The starting design was an antibody Fv modelled against the MGS-like domain of the carbamoyl phosphate synthase large chain from Leuconostoc citreum. Its heavy chain (HC) covered a largely hydrophobic patch of helix and loop, while its light chain (LC) lay mainly along more polar loops.

Target sequence: IKVPQYGNVLFTVADADKAEAINLAKRFNNLGFALFATSGTGAHFAEQNLPVDILDKIAESDNNSVAALRSQRLQVVINTTQADDRAESDGRLIRNAAIENAVPLFTALDTVSAFLDVLESRSFTVNEMK

Starting design: VH: QVQLVQSGAEVKKPGASVKVSCKASGYSFDVYQINWMRQAPGQGLEWMGWILPILDFATYADKFQGRVTFTLDTSISTAYMELSRLRSDDTAVYYCARSDFQLGGLLDYWGQGTLVTVSS VL: DVVMTQSPLSLPVTLGQPASISCRSSQSLVYSNGVNLLHWYLQKPGQSPQLLIYLASNRASGVPDRFSGSGSGTDFTLKISRVEAEDVGVYYCMQSFQIRPTFGQGTKLEIK

This is the structural model for those sequences.
Amino acid sequence: IKVPQYGNVLFTVADADKAEAINLAKRFNNLGFALFATSGTGAHFAEQNLPVDILDKIAESDNNSVAALRSQRLQVVINTTQADDRAESDGRLIRNAAIENAVPLFTALDTVSAFLDVLESRSFTVNEMK
Amino acid sequence: QVQLVQSGAEVKKPGASVKVSCKASGYSFDVYQINWMRQAPGQGLEWMGWILPILDFATYADKFQGRVTFTLDTSISTAYMELSRLRSDDTAVYYCARSDFQLGGLLDYWGQGTLVTVSS
Amino acid sequence: DVVMTQSPLSLPVTLGQPASISCRSSQSLVYSNGVNLLHWYLQKPGQSPQLLIYLASNRASGVPDRFSGSGSGTDFTLKISRVEAEDVGVYYCMQSFQIRPTFGQGTKLEIK
Repeated sequence: IKVPQYGNVLFTVADADKAEAINLAKRFNNLGFALFATSGTGAHFAEQNLPVDILDKIAESDNNSVAALRSQRLQVVINTTQADDRAESDGRLIRNAAIENAVPLFTALDTVSAFLDVLESRSFTVNEMK
Repeated sequence: QVQLVQSGAEVKKPGASVKVSCKASGYSFDVYQINWMRQAPGQGLEWMGWILPILDFATYADKFQGRVTFTLDTSISTAYMELSRLRSDDTAVYYCARSDFQLGGLLDYWGQGTLVTVSS
Repeated sequence: DVVMTQSPLSLPVTLGQPASISCRSSQSLVYSNGVNLLHWYLQKPGQSPQLLIYLASNRASGVPDRFSGSGSGTDFTLKISRVEAEDVGVYYCMQSFQIRPTFGQGTKLEIK
């Protein structure tokens, strides 16, 4: 019996990384993590039929990624930046907020893949607790 | 046979530091968080923070920020908690316990506890 | 931080009688998939805490079926259908809804 899992993962990645990020997001989803994303990243996830909660731009509403980080609801942030990253970009603000709120932050997708490799390979059952 | 074995009791003077070890066995050390709690005499449990070995990433409860440091020796599957500038109200039993992202942060296995006594 | 409030803090019980412990959180602990991120621990005298109930209602391995957990959202209950001498100790609820888990104050169960 598959027991419901817990984990909220925020994806906010550069355009060049979105294809690889989709594969990583599928792996998190298969492990039971709930997916959150910024609008650009989230649109790509939705095209692949991934269940994703898309968070608003920071300037547009209170339902944004920084608020989610401050509420301690996010367990992992995956953030990659474009070479031309602008100072006012939501990606930079989200990275800073993750650091300020002590939320684990991955900045390289190969590190995320290594993390997932270990999670997927371990001998792990909720049944050991019953 | 998951097991967390902690270092022995310590007696310290105010102003000193203490370093408590937590040696893990029977599971994949890298992907489980190690949490630290303390319990003052006659008091309840107080969470101090956790460390995630695969990332060498630690988060601390606000109360302990700036006084506590979590470190690792992954070669021997051991986590360490160092508490500095000790005060008499730091006298407590200190526990390590593991938790798992996929089980909602559940503290499923606990160390035996380490009594730290801070007295003049 | 989520505040966890237990009642009663002291619970004297006659052997063989039922016992009930309440845990209330300052905000909902329901995760998006309907699971409640609330756990119960028992600390027997002189021992480390041990897991008793996880995800509000699931008994941990080796826990007798006289223990049951219920509730959702902000209100949770641990019940012991018939108290035995080995049930003496301090019971804690804990939320793991946030990165920073928090414990209730503890309920000391004693045989009167």

All structures and binding outcomes here were computed by a model, not measured. Numbering is sequential along each chain, and binder residues are marked HC or LC.

In CDR-H2, HC I54 met target F115, HC L55 met target F106, and HC F57 lay across target A102, V103 and P104. In CDR-H3, HC F101 sat among target F33, V76 and F115, and HC D100 formed a salt bridge with target R122. LC Y31 rested against target Y6 and hydrogen-bonded to target G7 and N8, while LC Q98, I99 and R100 gathered around target Q72. This design was the first lead.

HC S99M was predicted to rank far below the current lead. The serine, at the base of CDR-H3, had no steady target contact, and with methionine the complex could not be placed reliably. A longer side chain may have been hard to accommodate in these particular surroundings, but there were no trustworthy contacts to explain the drop.

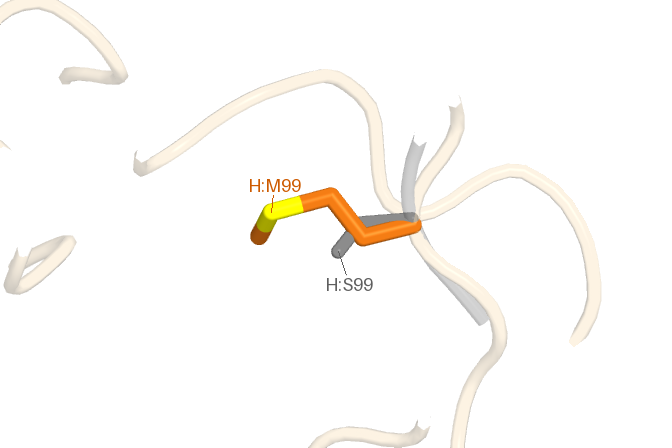
HC S99M is overlaid on the earlier design's pose, with the old side chain gray and the new one orange; target residues, blue in close-ups, are too distant to appear here. In every panel, a dashed line is a polar contact in that particular model; the discussion ignores those that don't recur across predictions.

With LC Q98P+R100S present, the binder's hold on the target was expected to stay about the same. LC Q98 had hydrogen-bonded to the backbone of target S71, the backbone of LC R100 had bonded to target Q72, and both residues had leaned on Q72. Neither replacement kept a steady contact. LC Y31 gained a hydrogen bond to target Q75, which may have offset the losses, and the lead was unchanged.

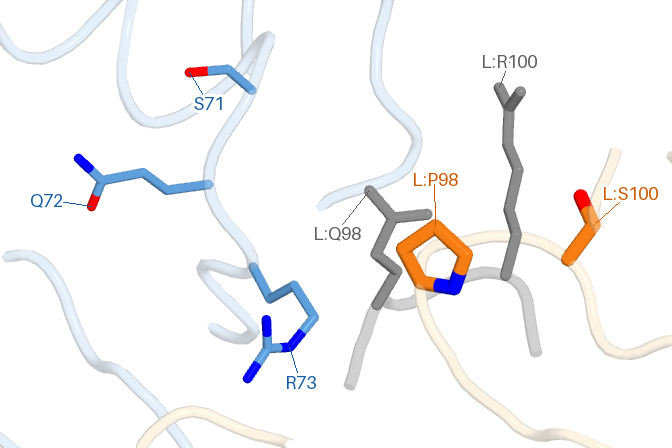
LC Q98P+R100S is shown beside target S71, Q72 and R73.

The binder bearing HC L52W+G104A was predicted to engage the target more tightly than the current lead. HC L52 had made no steady contact, whereas tryptophan reached target P104 and F115, both good partners for a broad aromatic ring. HC G104 had grazed target Y6, and alanine lightly touched both P4 and Y6. HC L55 also gained target F115, although HC V31 lost target V118 and L119. Better filling of the hydrophobic patch is a plausible explanation, but neither replacement was tested alone. Both were carried forward.

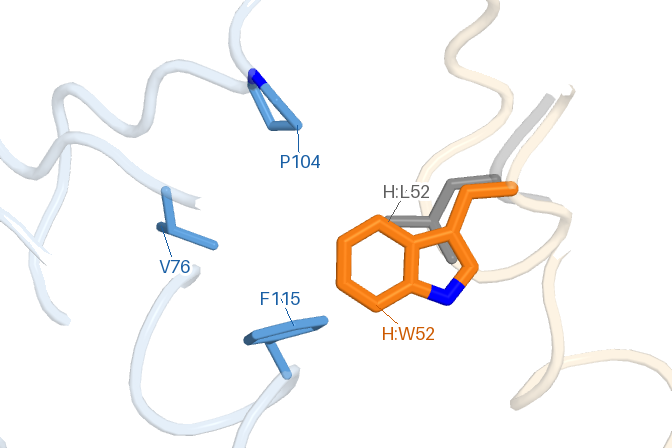
HC L52W is shown with target V76, P104 and F115.

The HC G105L + LC N58D variant was expected to bind less avidly than the current lead. Locally, both changes looked reasonable: leucine turned a glancing contact with target Y6 into real packing, and aspartate formed a salt bridge with target K2 where asparagine had had no steady partner. Elsewhere, however, LC I99 lost its backbone hydrogen bond with target Q72 and its packing against Q72 and Q75. Those losses may have outweighed the gains, and the pair was dropped.

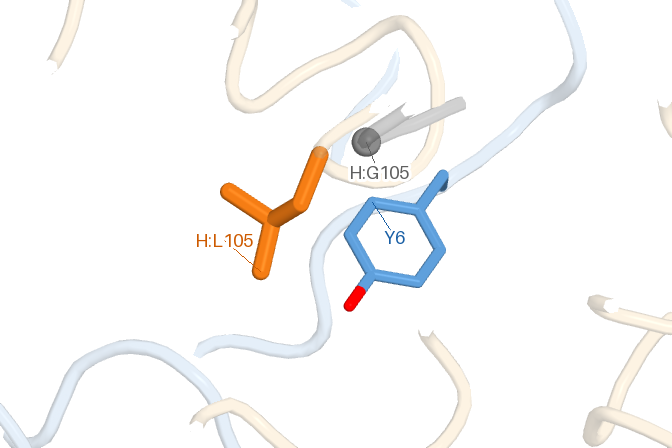
HC G105L is shown next to target Y6.

HC Y32F, when placed in the current lead, left predicted binding about where it was. The tyrosine had no steady contact in this lead, while phenylalanine, the same ring without its hydroxyl, lay against target R122. That extra contact apparently counted for little, so the tyrosine stayed.

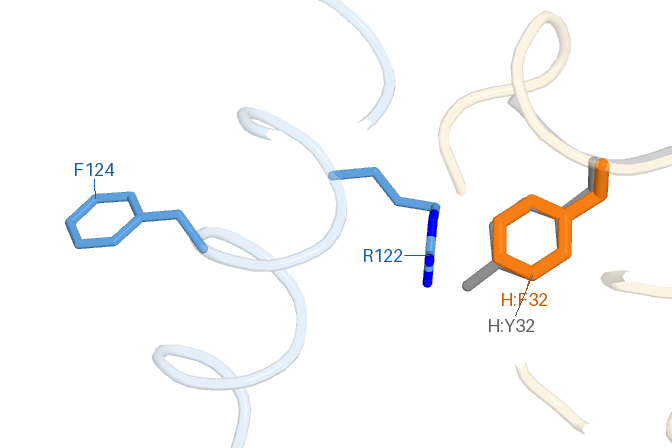
HC Y32F is shown with target R122 and F124.

The computed outcome of HC Y32H+T59Y was a much less stable complex than the current lead's. HC Y32 had lacked a steady contact and HC T59 had only brushed target A102. The variant gave no dependable binding geometry, so contacts could not show which replacement was responsible or why. Neither was kept.

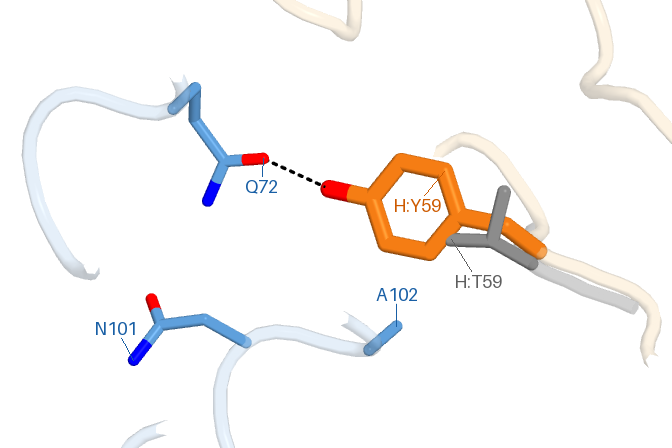
HC T59Y is shown near target Q72, N101 and A102.

Scoring of HC I54V placed its predicted binding above the current lead's. Valine is one carbon smaller than isoleucine, yet it kept the same partners, target F115 and V118. Meanwhile HC V31 regained target V118 and L119, and HC F101 lost a contact with target Q75. The smaller side chain may have let the neighbouring loop settle against the target helix. This variant became the lead.

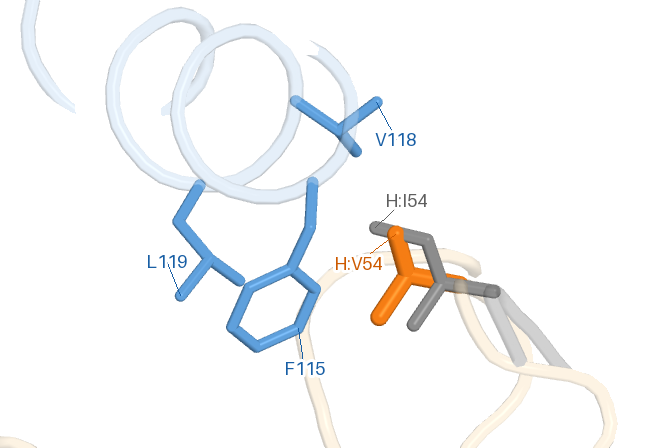
HC I54V is shown with target F115, V118 and L119.

With HC F57Y + LC I99M in place, the binder's hold was predicted to loosen. Tyrosine retained the ring's contacts with target V103 and P104, but exchanged packing against A102 for a hydrogen bond to its backbone. Methionine preserved the backbone bond with target Q72, while its packing moved from target Q72, R73 and Q75 to L74, Q75 and V103. Burying a hydroxyl or ordering a flexible side chain could each have carried a cost, and the two could not be separated. The lead stood.

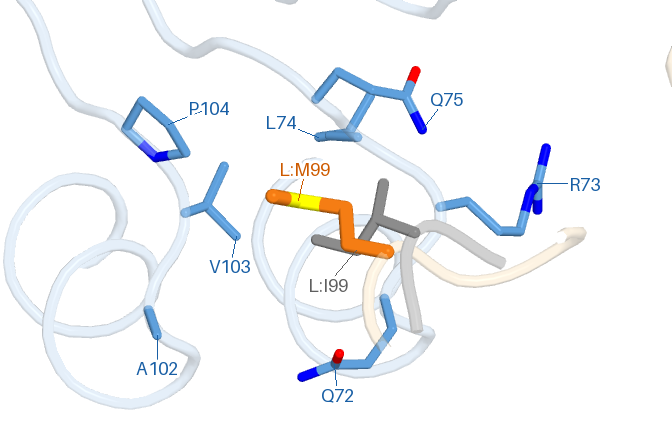
LC I99M is shown among target Q72, R73, L74, Q75 and V103.

The binder carrying HC S99M + LC Y31V was modelled as engaging the target more tightly than the current lead. LC Y31 had lain against target Y6 and N8, with hydrogen bonds to N8 and the G7 backbone. Valine gave these up and touched target Q5 instead. HC M99 reached target Y6, which the serine had not, and LC S96 also gained Y6 as HC A104 lost it.

HC S99M alone had fared very poorly in the starting design, so context mattered. Removing the bulky tyrosine may have let target Y6 settle against the methionine, but the lead had also acquired HC L52W+I54V+G104A by then, and LC Y31V was never tried alone. The pair was carried forward together.

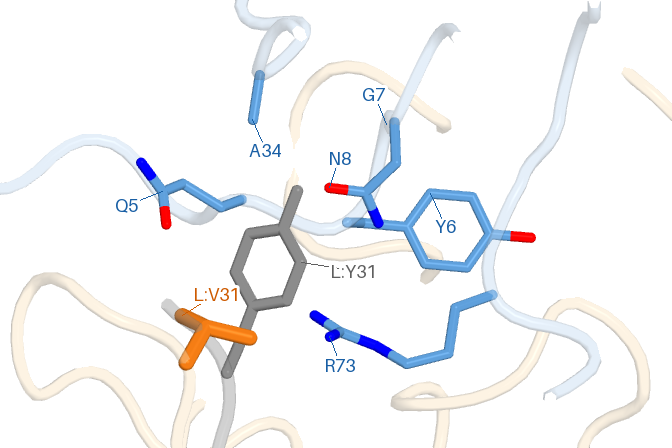
LC Y31V is shown with target Q5, Y6, G7 and N8.

The HC F57K variant was expected to bind far less avidly than the current lead. Phenylalanine had covered target A102, V103 and P104, whereas lysine only skimmed A102 and P104. HC M99 also lost target Y6. A flexible, charged side chain was probably a poor substitute for a flat ring on this nonpolar loop, and the phenylalanine was retained.

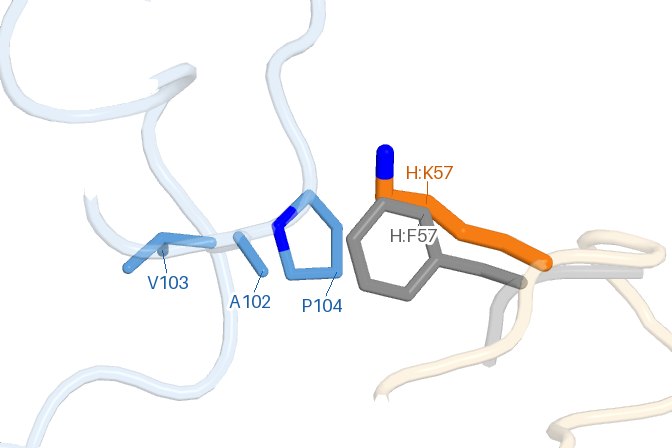
HC F57K is shown beside target A102, V103 and P104.

LC L37A+L55F, introduced into the current lead, left computed binding essentially unchanged. Alanine gave up the faint contacts of LC L37 with target Q5 and Y6, and phenylalanine sat against target P4 just as LC L55 had. Target Y6 changed partners, losing packing with HC M99, HC F101 and LC S96 but gaining HC A104 and a hydrogen bond to the LC S96 backbone. The exchanges seemed to cancel, and the pair was not adopted.

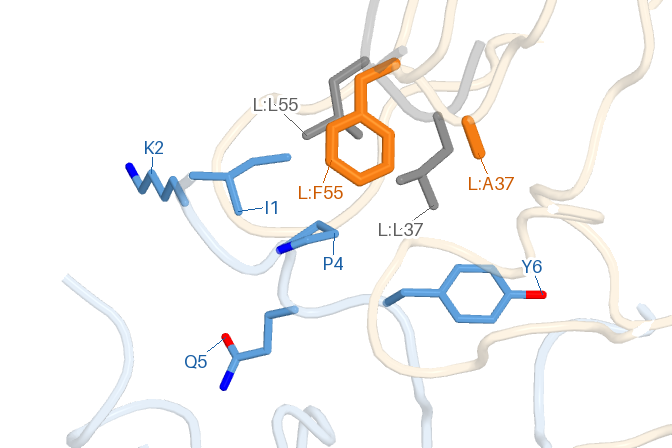
LC L37A+L55F is shown with target I1, K2, P4, Q5 and Y6.

For HC V31D + LC N33H, the predicted outcome was a strongly destabilized complex. HC V31 had rested against target L119 and R122. Aspartate kept R122 and hydrogen-bonded to it through its own backbone, but lost L119 and formed no salt bridge. Histidine traded the hydrogen bond from LC N33 to the target V3 backbone for contact with target Q5. Either a charge beside a hydrophobic helix face or the missing hydrogen bond could have been costly, and both replacements were set aside.

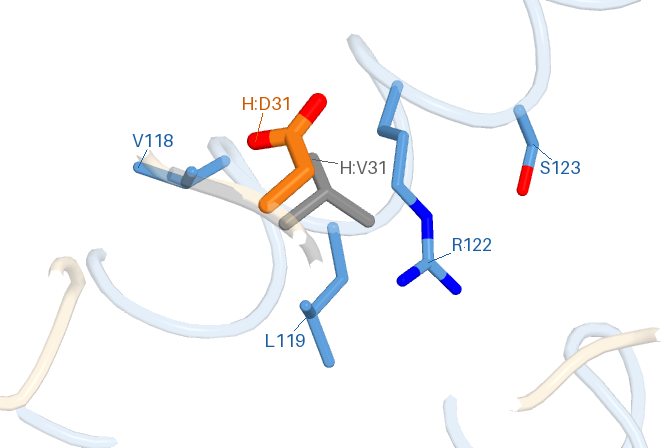
HC V31D is shown with target V118, L119, R122 and S123.

Scoring put HC T59W + LC L37A far below the current lead in predicted binding. Tryptophan lay against target N101 and A102, where threonine had only grazed A102, and alanine again made no steady contact. Elsewhere, HC V31 lost target L119 and HC M99 lost target Y6. Because LC L37A had been tolerated in another pairing, the bulky tryptophan was the likelier cause, though it was not isolated. The lead did not change.

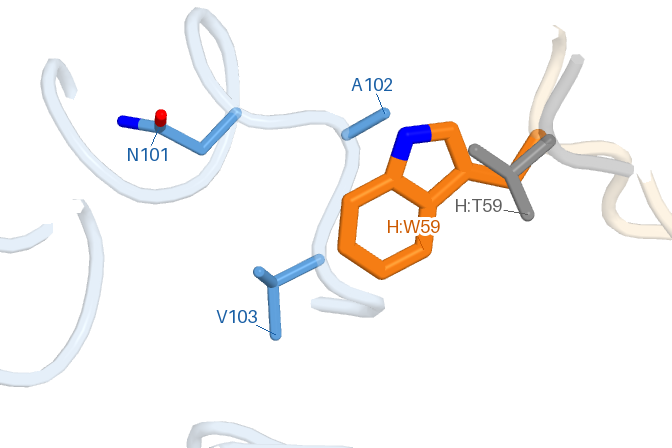
HC T59W is shown near target N101, A102 and V103.

With HC F57I + LC S96T present, the hold on the target was expected to loosen greatly. Isoleucine kept target P104 but lost A102 and V103, while threonine contacted target Y6 as serine had. HC W52 also lost target V76. Together with the lysine result, this suggested that HC position 57 needed the breadth of a ring as well as hydrophobicity, although LC S96T may have contributed. This pair was dropped.

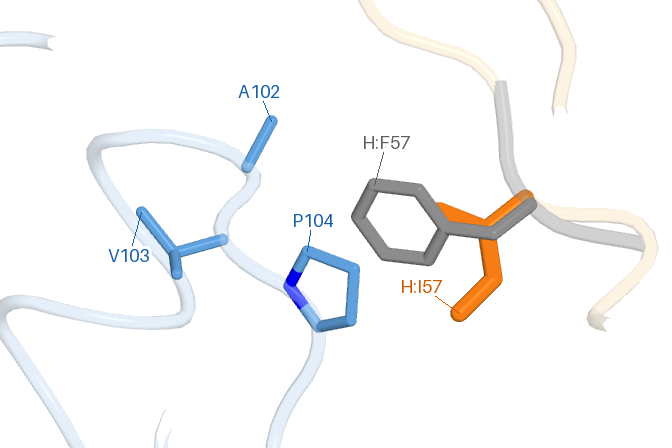
HC F57I is shown against target A102, V103 and P104.

The best design overall carried HC L52W+I54V+S99M+G104A and LC Y31V. Its predicted binding ranked far above that of the start, and its interface was modelled with confidence.

Final design: VH: QVQLVQSGAEVKKPGASVKVSCKASGYSFDVYQINWMRQAPGQGLEWMGWIWPVLDFATYADKFQGRVTFTLDTSISTAYMELSRLRSDDTAVYYCARMDFQLAGLLDYWGQGTLVTVSS VL: DVVMTQSPLSLPVTLGQPASISCRSSQSLVVSNGVNLLHWYLQKPGQSPQLLIYLASNRASGVPDRFSGSGSGTDFTLKISRVEAEDVGVYYCMQSFQIRPTFGQGTKLEIK

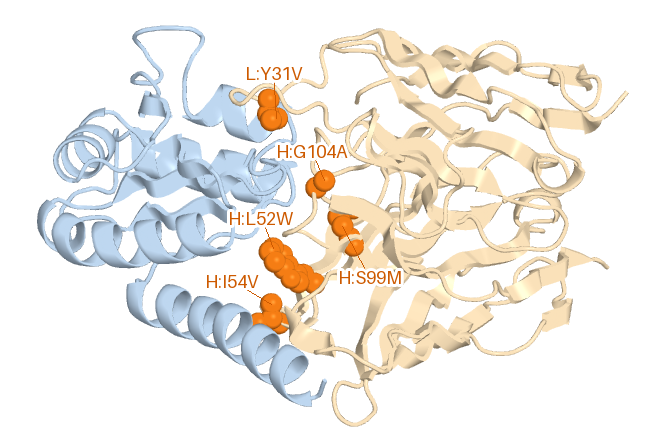
The whole final complex is shown with the target pale blue, the binder pale orange and the side chains that differ from the start as orange spheres.

Against this target, the predictions favor a closely fitted, hydrophobic CDR-H2: a large aromatic at HC 52 against target V76 and F115, a compact valine at HC 54 against F115 and V118, leucine at HC 55 by F106, and phenylalanine at HC 57 across A102 to P104. Around target P4, Q5 and Y6, they favor HC M99, HC A104 and the small LC V31 as a combination, alongside the aromatic HC F101. The best model also keeps a nonpolar HC V31 on target L119, with hydrogen bonds from HC Q102 to the target L31 backbone, from LC N33 to the target V3 backbone, and from CDR-L3 to target S71 and Q72, though LC 98 and 100 tolerated change.

The predictions argue against losing the ring at HC 57 and against putting HC M99 alone into the starting sequence. Less certainly, since these came in pairs, they disfavor large aromatics at HC 59 and aspartate at HC 31. They also favor preserving the existing fit over adding a salt bridge or hydrogen bond at the expense of contacts elsewhere.